The target is a bacterial putative dehydrogenase, possibly just one domain of it: MLTRLPSLLTALFSALAYNGNLTALDLRSGQIMWKRELGSVNDFIVDGNRIYLVDQNDRVMALTIDGGVTLWTQSDLLHRLLTSPVLYNGNLVVGDSEGYLHWINVEDGRFVAQQKVDSSGFQTEPVAADGKLLIQAKDGTVYSITR

The starting binder is an antibody Fv, numbered sequentially along each chain: VH: QVQLQQSGADLVRPGASVKLSCTASGFTTFFRNMHWVKQRPEQGLEWIGRIFTGGSFTKYAPKFQDKATLTADTSSNTAYLQLSSLTSEDTAVYYCGRRATLRSWGQGTTLTVSS VL: DIVMTQSQKLMSTSVGDRVSITCKASQIVDDDLAWYQQKPGQSPKPLIYLASNRFTGVPDRFTGSGSGTDFTLTINNVQSDDLADYFCLQYKSGSLTFGAGTKLELK

Co-folded model of the target and the binder:
Amino acid sequence: MLTRLPSLLTALFSALAYNGNLTALDLRSGQIMWKRELGSVNDFIVDGNRIYLVDQNDRVMALTIDGGVTLWTQSDLLHRLLTSPVLYNGNLVVGDSEGYLHWINVEDGRFVAQQKVDSSGFQTEPVAADGKLLIQAKDGTVYSITR
Amino acid sequence: QVQLQQSGADLVRPGASVKLSCTASGFTTFFRNMHWVKQRPEQGLEWIGRIFTGGSFTKYAPKFQDKATLTADTSSNTAYLQLSSLTSEDTAVYYCGRRATLRSWGQGTTLTVSS
Amino acid sequence: DIVMTQSQKLMSTSVGDRVSITCKASQIVDDDLAWYQQKPGQSPKPLIYLASNRFTGVPDRFTGSGSGTDFTLTINNVQSDDLADYFCLQYKSGSLTFGAGTKLELK
């Protein structure tokens, strides 16, 4: 079970994933603000007033930071063994076990693009850097994608 | 809008196999899961399984694992449900539904298994 | 498997009434809950997704509420055209499961 802490939060709260829960804590008091039972969560993203994540069933979700309230859920990728998400040019990007990259609009969770990139599949999360998206396939091939 | 058109009603004998089809038309730019659902008279809806129509990934309800086979033809936007070793318990209306929320439903295919 | 329970099999109502149909999940399904209407000889018609969002074209007299395990479909100002079977569905897990349905009929 990987436990991850967000790298930077305001002085008001922190979020962490542990043992099937995503828990938001008030940094000043240490009290739990809210908790969501989401199963094992891949790495999650905090951006503005939102949290983006992929849960154990491969739902891609957006939550409010302050209440943990679901803003949208993309459930059309269930059980495709998604990578952790990355933000890239206003979209969430996830890879899957058949080698697709899925671009998902951060505002409403709709697909922007789907592209079959590799036949061996992905399991390593993409990296966004310097206007490029980098991702490594299971067979070791590394792709550099600009959109 | 996506519309789902299913194959016509079928009358078959016990022990046979049948292959039902479901063709999607309209805005099909993005591949989605296609689900299959069984409904017997005076009974609820039973989920059979689903297939991601851009690939080969399937998942079946345990009850249907040895009964149903899901396939798809990506070029024709058509999903197929094959039912084997038919019995009277397979007499039902079969629906296809697109997406996890089942936003679109086909009109249903009535299958009758009769001696 | 997540079991969806609709404890009311049959509900009698009058035109103009307010009716609430309940659905309970055996496990937390967050807001991944949908409602459908089905009339005899027809395929199910989508009403609600994500517990409370109406599908396009659904009249605003249909409202969904609840989260987690307990959900309600409310029909305000019932009309004769609303007499049908109503089903809930959870889609949080990879195995979709339906409630057994609630039939709405006139008194």
């Amino acid at each position: 079970m990987l436990t991850r802490l967000p790298s930077l939060l305001t002085a008001l709260f922190s979020a962490l994933a542990y043992n099937g829960n995503l828990t938001a804590l008030d940094l000043r008091s240490g009290q739990i603000m809210w908790k969501r039972e989401l199963g094992s969560v891949n790495d999650f993203i905090v951006d503005g007033n939102r949290i983006y994540l992929v849960d154990q069933n491969d739902r891609v979700m957006a939550l409010t930071i302050d209440g943990g309230v679901t803003l949208w859920t993309q459930s059309d990728l269930l059980h495709r063994l998604l990578t952790s998400p990355v933000l890239y040019n206003g979209n969430l990007v996830v890879g899957d076990s058949e080698g697709y990259l899925h671009w998902i609009n951060v505002e409403d969770g709709r697909f922007v693009a789907q592209q079959k990139v590799d036949s061996s599949g992905f399991q390593t999360e993409p990296v966004a850097a310097d206007g490029k998206l980098l991702i490594q396939a299971k067979d070791g091939t590394v792709y550099s994608i600009t959109r | 809008q996506v519309q789902l058109q299913q194959s016509g009603a079928d009358l078959v004998r016990p022990g046979a196999s049948v292959k039902l089809s479901c063709t999607a038309s309209g805005f099909t730019t993005f591949f989605r899961n296609m689900h299959w659902v069984k409904q017997r008279p005076e009974q609820g809806l039973e989920w059979i399984g689903r297939i991601f129509t851009g690939g080969s990934f399937t998942k079946y309800a345990p009850k249907f694992q040895d009964k149903a086979t899901l396939t798809a033809d990506t070029s024709s936007n058509t999903a197929y449900l094959q039912l084997s070793s038919l019995t009277s318990e397979d007499t039902a209306v079969y629906y296809c539904g697109r997406r996890a929320t089942l936003r679109s439903w086909g009109q249903g295919t009535t299958l009758t298994v009769s001696s | 498997d997540i079991v969806m329970t609709q404890s009311q099999k049959l509900m009698s109502t009058s035109v103009g009434d307010r009716v609430s149909i309940t659905c309970k999940a055996s496990q937390i399904v967050d807001d991944d809950l949908a409602w459908y209407q089905q009339k005899p000889g027809q395929s199910p018609k989508p009403l609600i997704y994500l517990a409370s969002n109406r599908f396009t074209g659904v009249p605003d007299r249909f409202t969904g509420s609840g989260s987690g395990t307990d959900f309600t479909l409310t029909i305000n100002n019932v009309q004769s055209d609303d007499l049908a079977d109503y089903f809930c569905l959870q889609y949080k897990s990879g195995s979709l499961t339906f409630g057994a349905g609630t039939k709405l009929e006139l008194k």

Every structure and binding change described here is a computed prediction, not a measurement.

With heavy R50Y, in CDR-H2, the predicted affinity of the binder for the target rises. The starting design has no reliable docked arrangement, whereas this candidate has one, with heavy Tyr50 hydrogen bonding to the backbone of target Leu78. That bond may help seat the antibody on this loop, though there are no earlier contacts to compare it with. The candidate becomes the template.

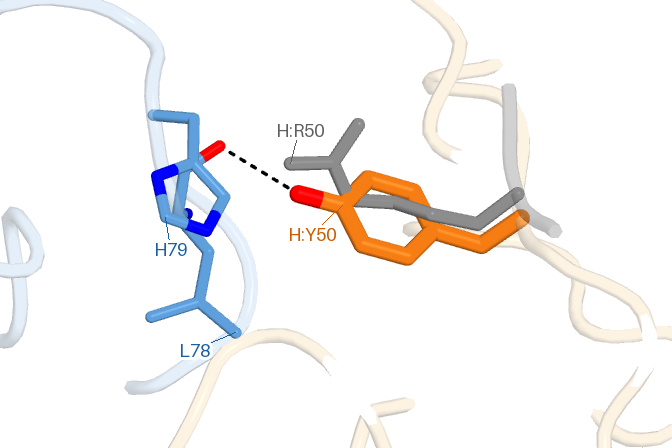
Heavy R50Y near target Leu78 and His79, with the old side chain gray, the new one orange and target residues blue. These views use one predicted model apiece and draw its polar contacts as dashes; some don't hold up in repeat predictions, and the text doesn't count them.

Heavy F52I, compared with the template, is predicted to reduce affinity sharply. Heavy Phe52, in CDR-H2, lies against target Arg80, and with isoleucine the complex is no longer modelled with confidence. A flat aromatic ring suits an arginine side chain, and a shorter, branched residue probably cannot replace it.

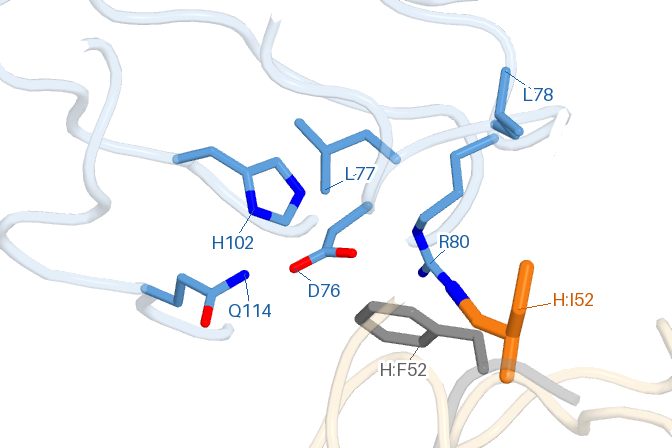
Heavy F52I with target Asp76, Leu77, Leu78, Arg80, His102 and Gln114.

The candidate combining heavy Y50N and light D30E should bind much less tightly than the template. Heavy Tyr50 provides the bond to the target Leu78 backbone, while light Asp30, in CDR-L1, forms salt bridges with target Arg36 and Arg59. Asparagine has less reach than tyrosine, and glutamate moves the charge farther out. The docking becomes uncertain, and either mutation could be responsible.

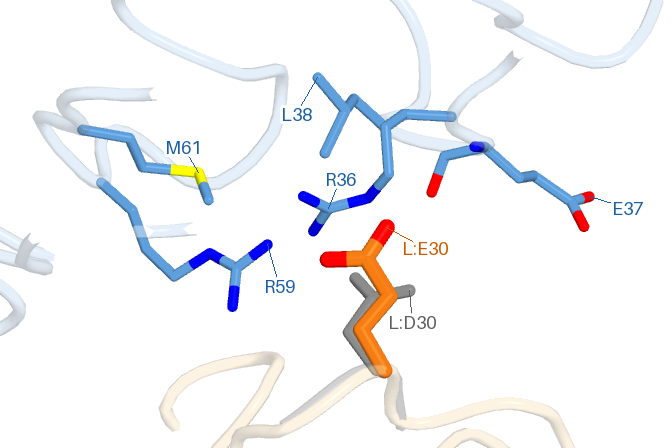
Light D30E, overlaid on the template's pose, near target Arg36, Glu37, Leu38, Arg59 and Met61.

With heavy R99K, in CDR-H3, the computed affinity falls steeply. Heavy Arg99 both rests against target Asp76 and forms a salt bridge with it. Lysine keeps the charge, yet yields no dependable complex. This suggests a need for the guanidinium group itself, which can offer a carboxylate two hydrogen bonds at once.

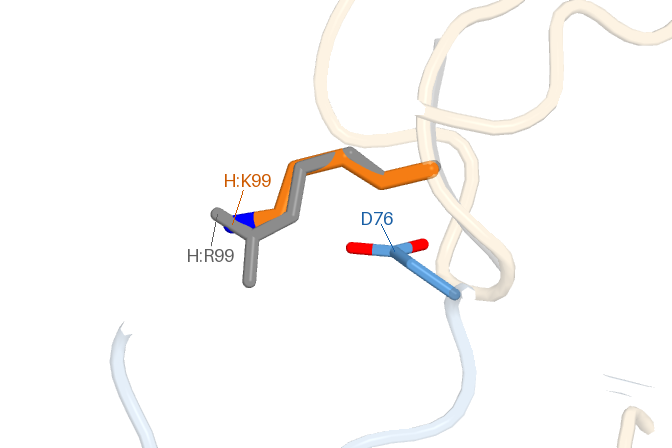
Heavy R99K beside target Asp76.

Heavy F30R together with heavy F57S is predicted to weaken binding greatly. In the template, heavy Phe30 of CDR-H1 covers target Phe111, Val112, Ala113 and Gln114, and heavy Phe57 of CDR-H2 leans on target His79. Both rings give way to polar side chains and the binder has no clear placement, but the pair does not tell us which loss matters.

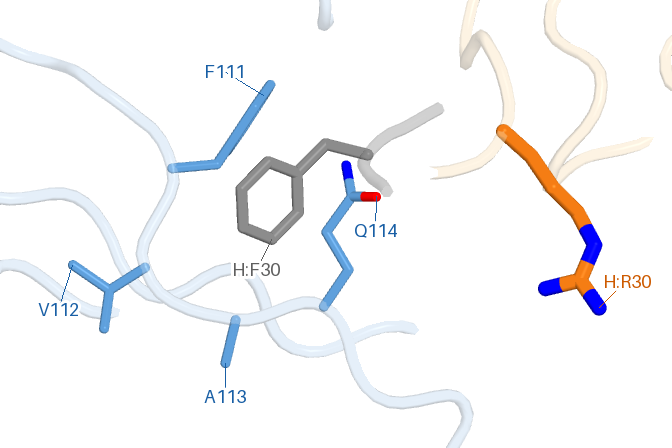
Heavy F30R, superimposed on the template's pose, with target Phe111, Val112, Ala113 and Gln114.

The heavy F30I candidate should bind far more weakly than the template. Even with a hydrophobic replacement and heavy Phe57 intact, no convincing complex forms. The mostly nonpolar stretch from target Phe111 to Gln114 appears to need the breadth of the phenylalanine ring, which would also fit the result with arginine.

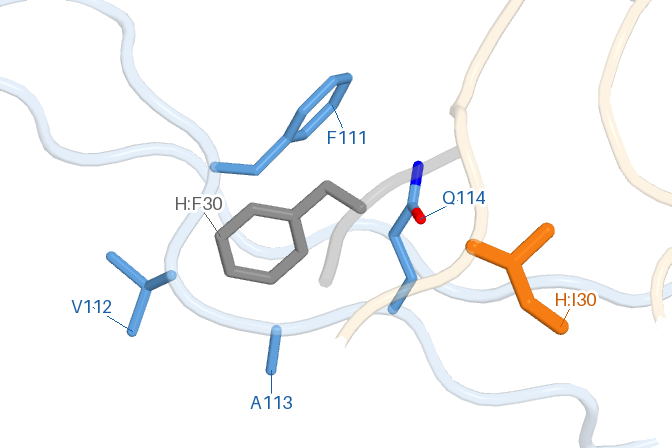
Heavy F30I, placed on the template's pose, against target Phe111 through Gln114.

With heavy G54L, in CDR-H2, the modelled affinity drops a long way. Heavy Gly54 hydrogen bonds through its backbone to target Tyr100, and the leucine version cannot be placed reliably. Leucine has the same backbone groups, so the likely trouble is crowding, or a loop conformation that only glycine adopts easily.

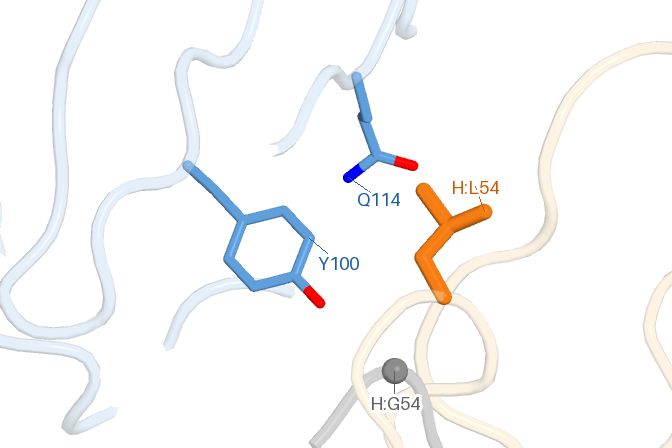
Heavy G54L near target Tyr100 and Gln114.

Heavy F31S with heavy R32S, both in CDR-H1, is predicted to cut affinity severely relative to the template. Heavy Phe31 makes a backbone hydrogen bond to target Gln114. Heavy Arg32 lies against target Asp76 and Phe111 and forms a second salt bridge to that aspartate. Two serines leave the docking unresolved. They could keep a backbone bond but supply neither bulk nor charge, and their separate effects are unknown.

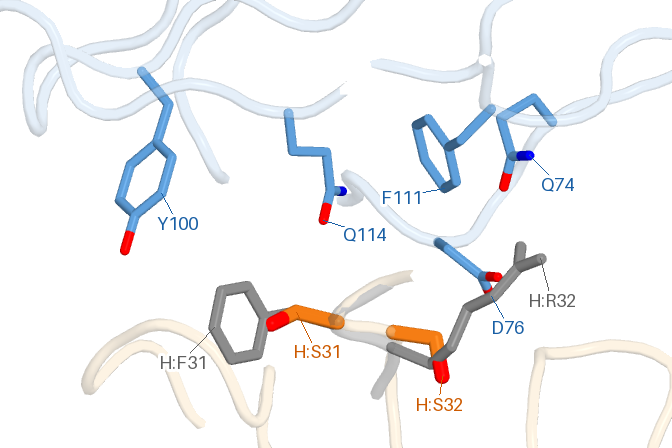
Heavy F31S and R32S with target Gln74, Asp76, Tyr100, Phe111 and Gln114.

The heavy R32D candidate should hold the target much less tightly than the template. It puts a carboxylate where arginine paired with target Asp76, and no trustworthy interface remains. Repulsion is a plausible contributor, along with the loss of the salt bridge and of the long side chain beside target Phe111.

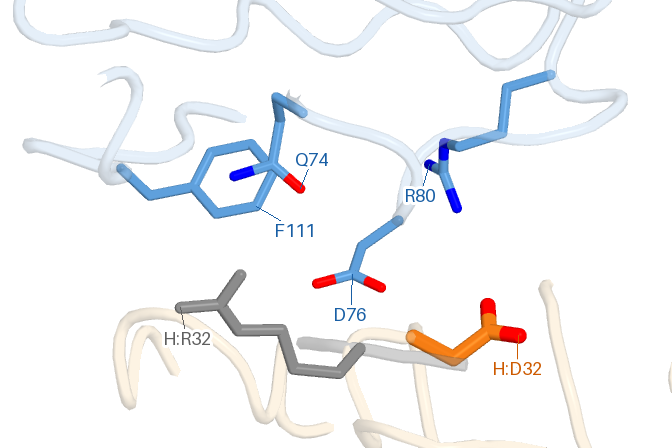
Heavy R32D among target Gln74, Asp76, Arg80 and Phe111.

With heavy R99Y, the expected affinity falls far below the template's. Tyrosine is large and can hydrogen bond, but it cannot form a salt bridge with target Asp76, and the binder's position again becomes uncertain. Taken with the lysine result, this suggests that neither bulk nor charge alone is enough.

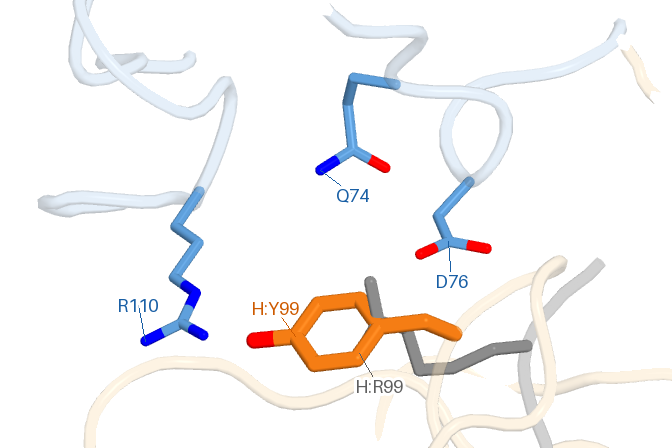
Heavy R99Y with target Gln74, Asp76 and Arg110.

Heavy N33P, in CDR-H1, is predicted to enhance affinity greatly over the template. Heavy Asn33 only grazes target Ser75, Asp76 and Leu78, whereas proline sits against Asp76. Nearby, heavy Phe31 gains packing with target Arg80, Tyr100 and His102, although heavy Phe57 leaves target His79. Proline restricts the backbone, so it may hold CDR-H1 in a shape that fits this surface. This candidate is the new template, carrying heavy Tyr50 and Pro33.

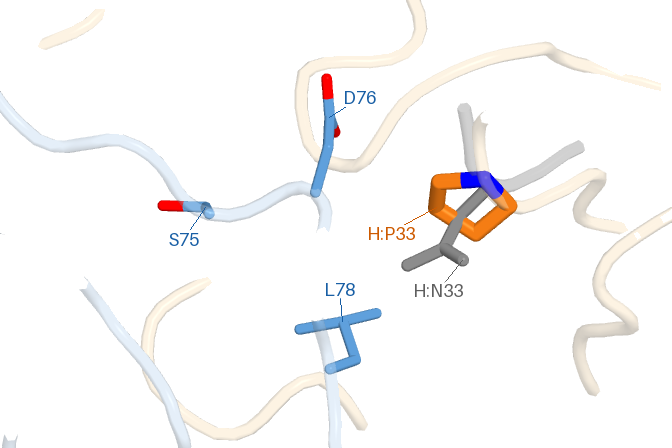
Heavy N33P beside target Ser75, Asp76 and Leu78.

The heavy R32L candidate should bind much more weakly than this template. The complex is still well defined, and leucine touches target Asp76 and Phe111 as arginine does, but the salt bridge is gone. Heavy Phe31 also loses target His102, and heavy Ser56 loses a backbone hydrogen bond to target Glu98, while heavy Phe57 regains target His79. As with serine and aspartate, the missing positive charge is the simplest explanation.

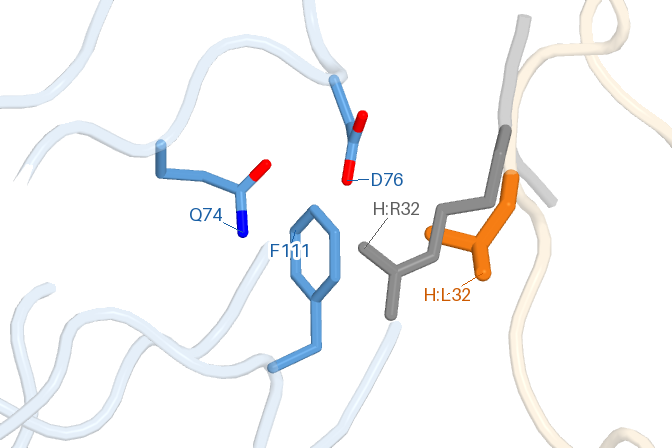
Heavy R32L with target Gln74, Asp76 and Phe111.

With heavy F31L and heavy Y50R, the predicted affinity rises. Heavy Leu31 keeps the packing on target Tyr100 and the backbone bond to target Gln114, but gives up the ring's packing against target Arg80, His102 and Gln114. Heavy Tyr50, which by now rests on target Leu78 and His79, reverts to an arginine that hydrogen bonds to His79. The backbone bond from heavy Ser56 to target Glu98 is lost.

These contacts do not readily explain the gain, and neither mutation can take the credit alone. Since arginine was present in the poorly docked starting design, its value at heavy position 50 seems to depend on the surrounding residues. Both mutations pass into the template, alongside heavy Pro33.

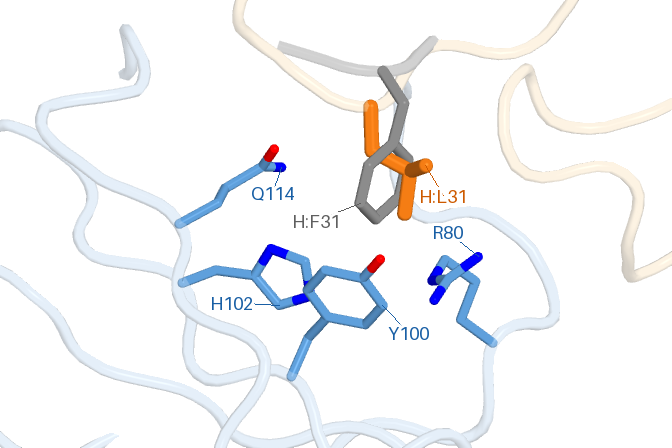
Heavy F31L with target Arg80, Tyr100, His102 and Gln114.

Heavy F57D, compared with the template, is predicted to leave affinity about the same. Heavy Phe57 here lies against target Arg80 and Glu98, and aspartate forms a salt bridge with the first while bringing a like charge near the second. Heavy Arg50 gains a bond to the target Leu78 backbone, but heavy Phe52 loses target Leu77, and the hydrogen bonds from heavy Ser56 to target Glu98 and light Asp31 to target Thr70 disappear. Gains and losses seem to cancel, and the template keeps phenylalanine.

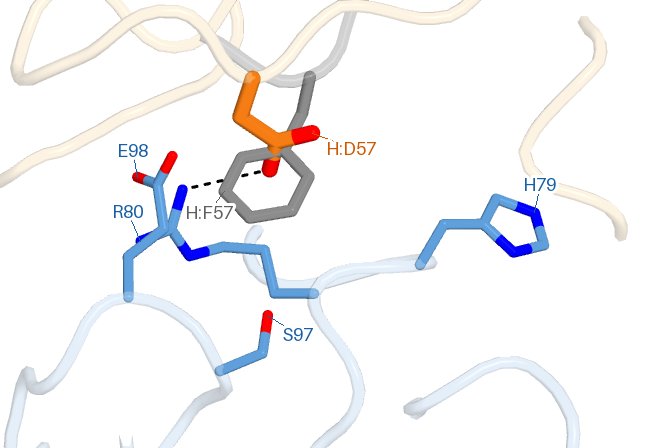
Heavy F57D near target His79, Arg80, Ser97 and Glu98.

The light L50M candidate should bind about as well as the template. At this CDR-L2 position, leucine and methionine both rest on target Trp72, which apparently accepts either medium-sized hydrophobic side chain. The hydrogen bond from light Asp31 to target Thr70 is lost with little apparent cost. The mutation is not carried forward.

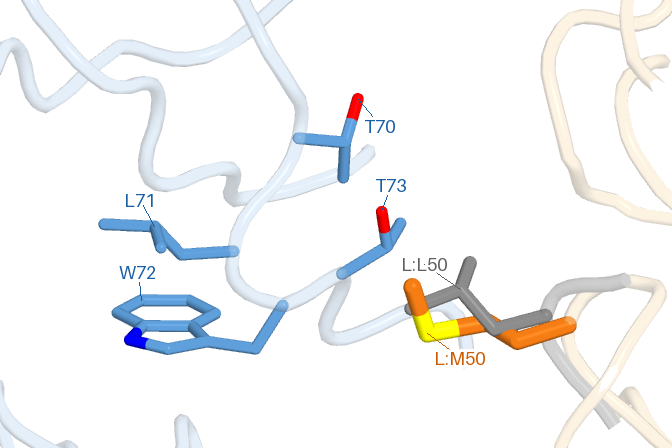
Light L50M beside target Thr70, Leu71, Trp72 and Thr73.

With heavy P33F and heavy R99V, the computed affinity falls sharply. Both original residues contact target Asp76, and without them the model finds no settled arrangement. Phenylalanine adds bulk and removes proline's backbone constraint, while valine removes a salt bridge. The earlier replacements of heavy Arg99 suggest that valine could be enough to do this, so phenylalanine cannot be judged separately. The template stands.

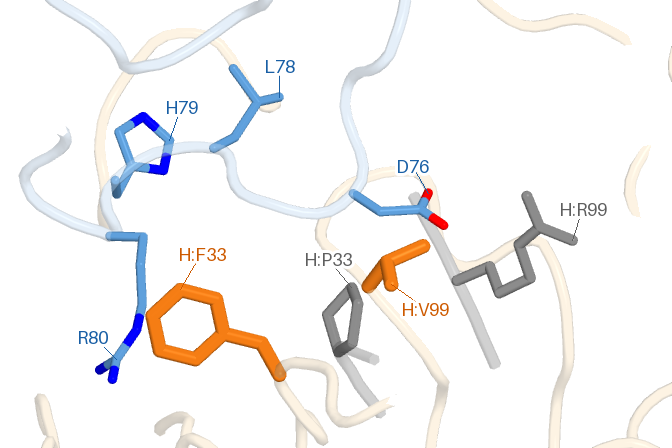
Heavy P33F and R99V with target Asp76, Leu78, His79 and Arg80.

The best design overall differs from the start only by heavy F31L and N33P, yet has a confidently modelled interface and is predicted to bind far better: VH: QVQLQQSGADLVRPGASVKLSCTASGFTTFLRPMHWVKQRPEQGLEWIGRIFTGGSFTKYAPKFQDKATLTADTSSNTAYLQLSSLTSEDTAVYYCGRRATLRSWGQGTTLTVSS VL: DIVMTQSQKLMSTSVGDRVSITCKASQIVDDDLAWYQQKPGQSPKPLIYLASNRFTGVPDRFTGSGSGTDFTLTINNVQSDDLADYFCLQYKSGSLTFGAGTKLELK

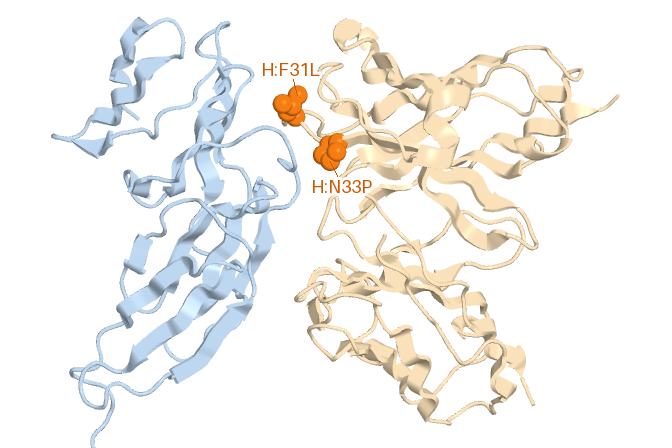
The whole final complex, with the target pale blue, the binder pale orange and the side chains that differ from the start as orange spheres.

The predictions favor a binder built around target Asp76, with arginines at heavy positions 32 and 99 forming salt bridges to it and a proline at heavy 33 packed against it. They also favor two phenylalanines, heavy Phe30 across target Phe111 to Gln114 and heavy Phe52 against target Asp76, Leu77 and Arg80, along with glycine at heavy 54. Heavy Leu31 on target Tyr100 and heavy Arg50 bonded to target His79 are favored as a pair.

On the light chain, Asp30 meets target Arg36 and Arg59, and Asp32 also pairs with Arg59. Acidic side chains suit that basic patch, though neither position is tested alone. There is more freedom at light 50, where leucine or methionine can cover target Trp72, and at heavy 57, where phenylalanine and aspartate fare alike.

The changes to avoid are those that take either arginine away from target Asp76, trade the ring at heavy 30 or 52 for a branched aliphatic side chain, or add bulk at heavy 54. In these models, even mild substitutions such as arginine to lysine at heavy 99 can cost the whole interface.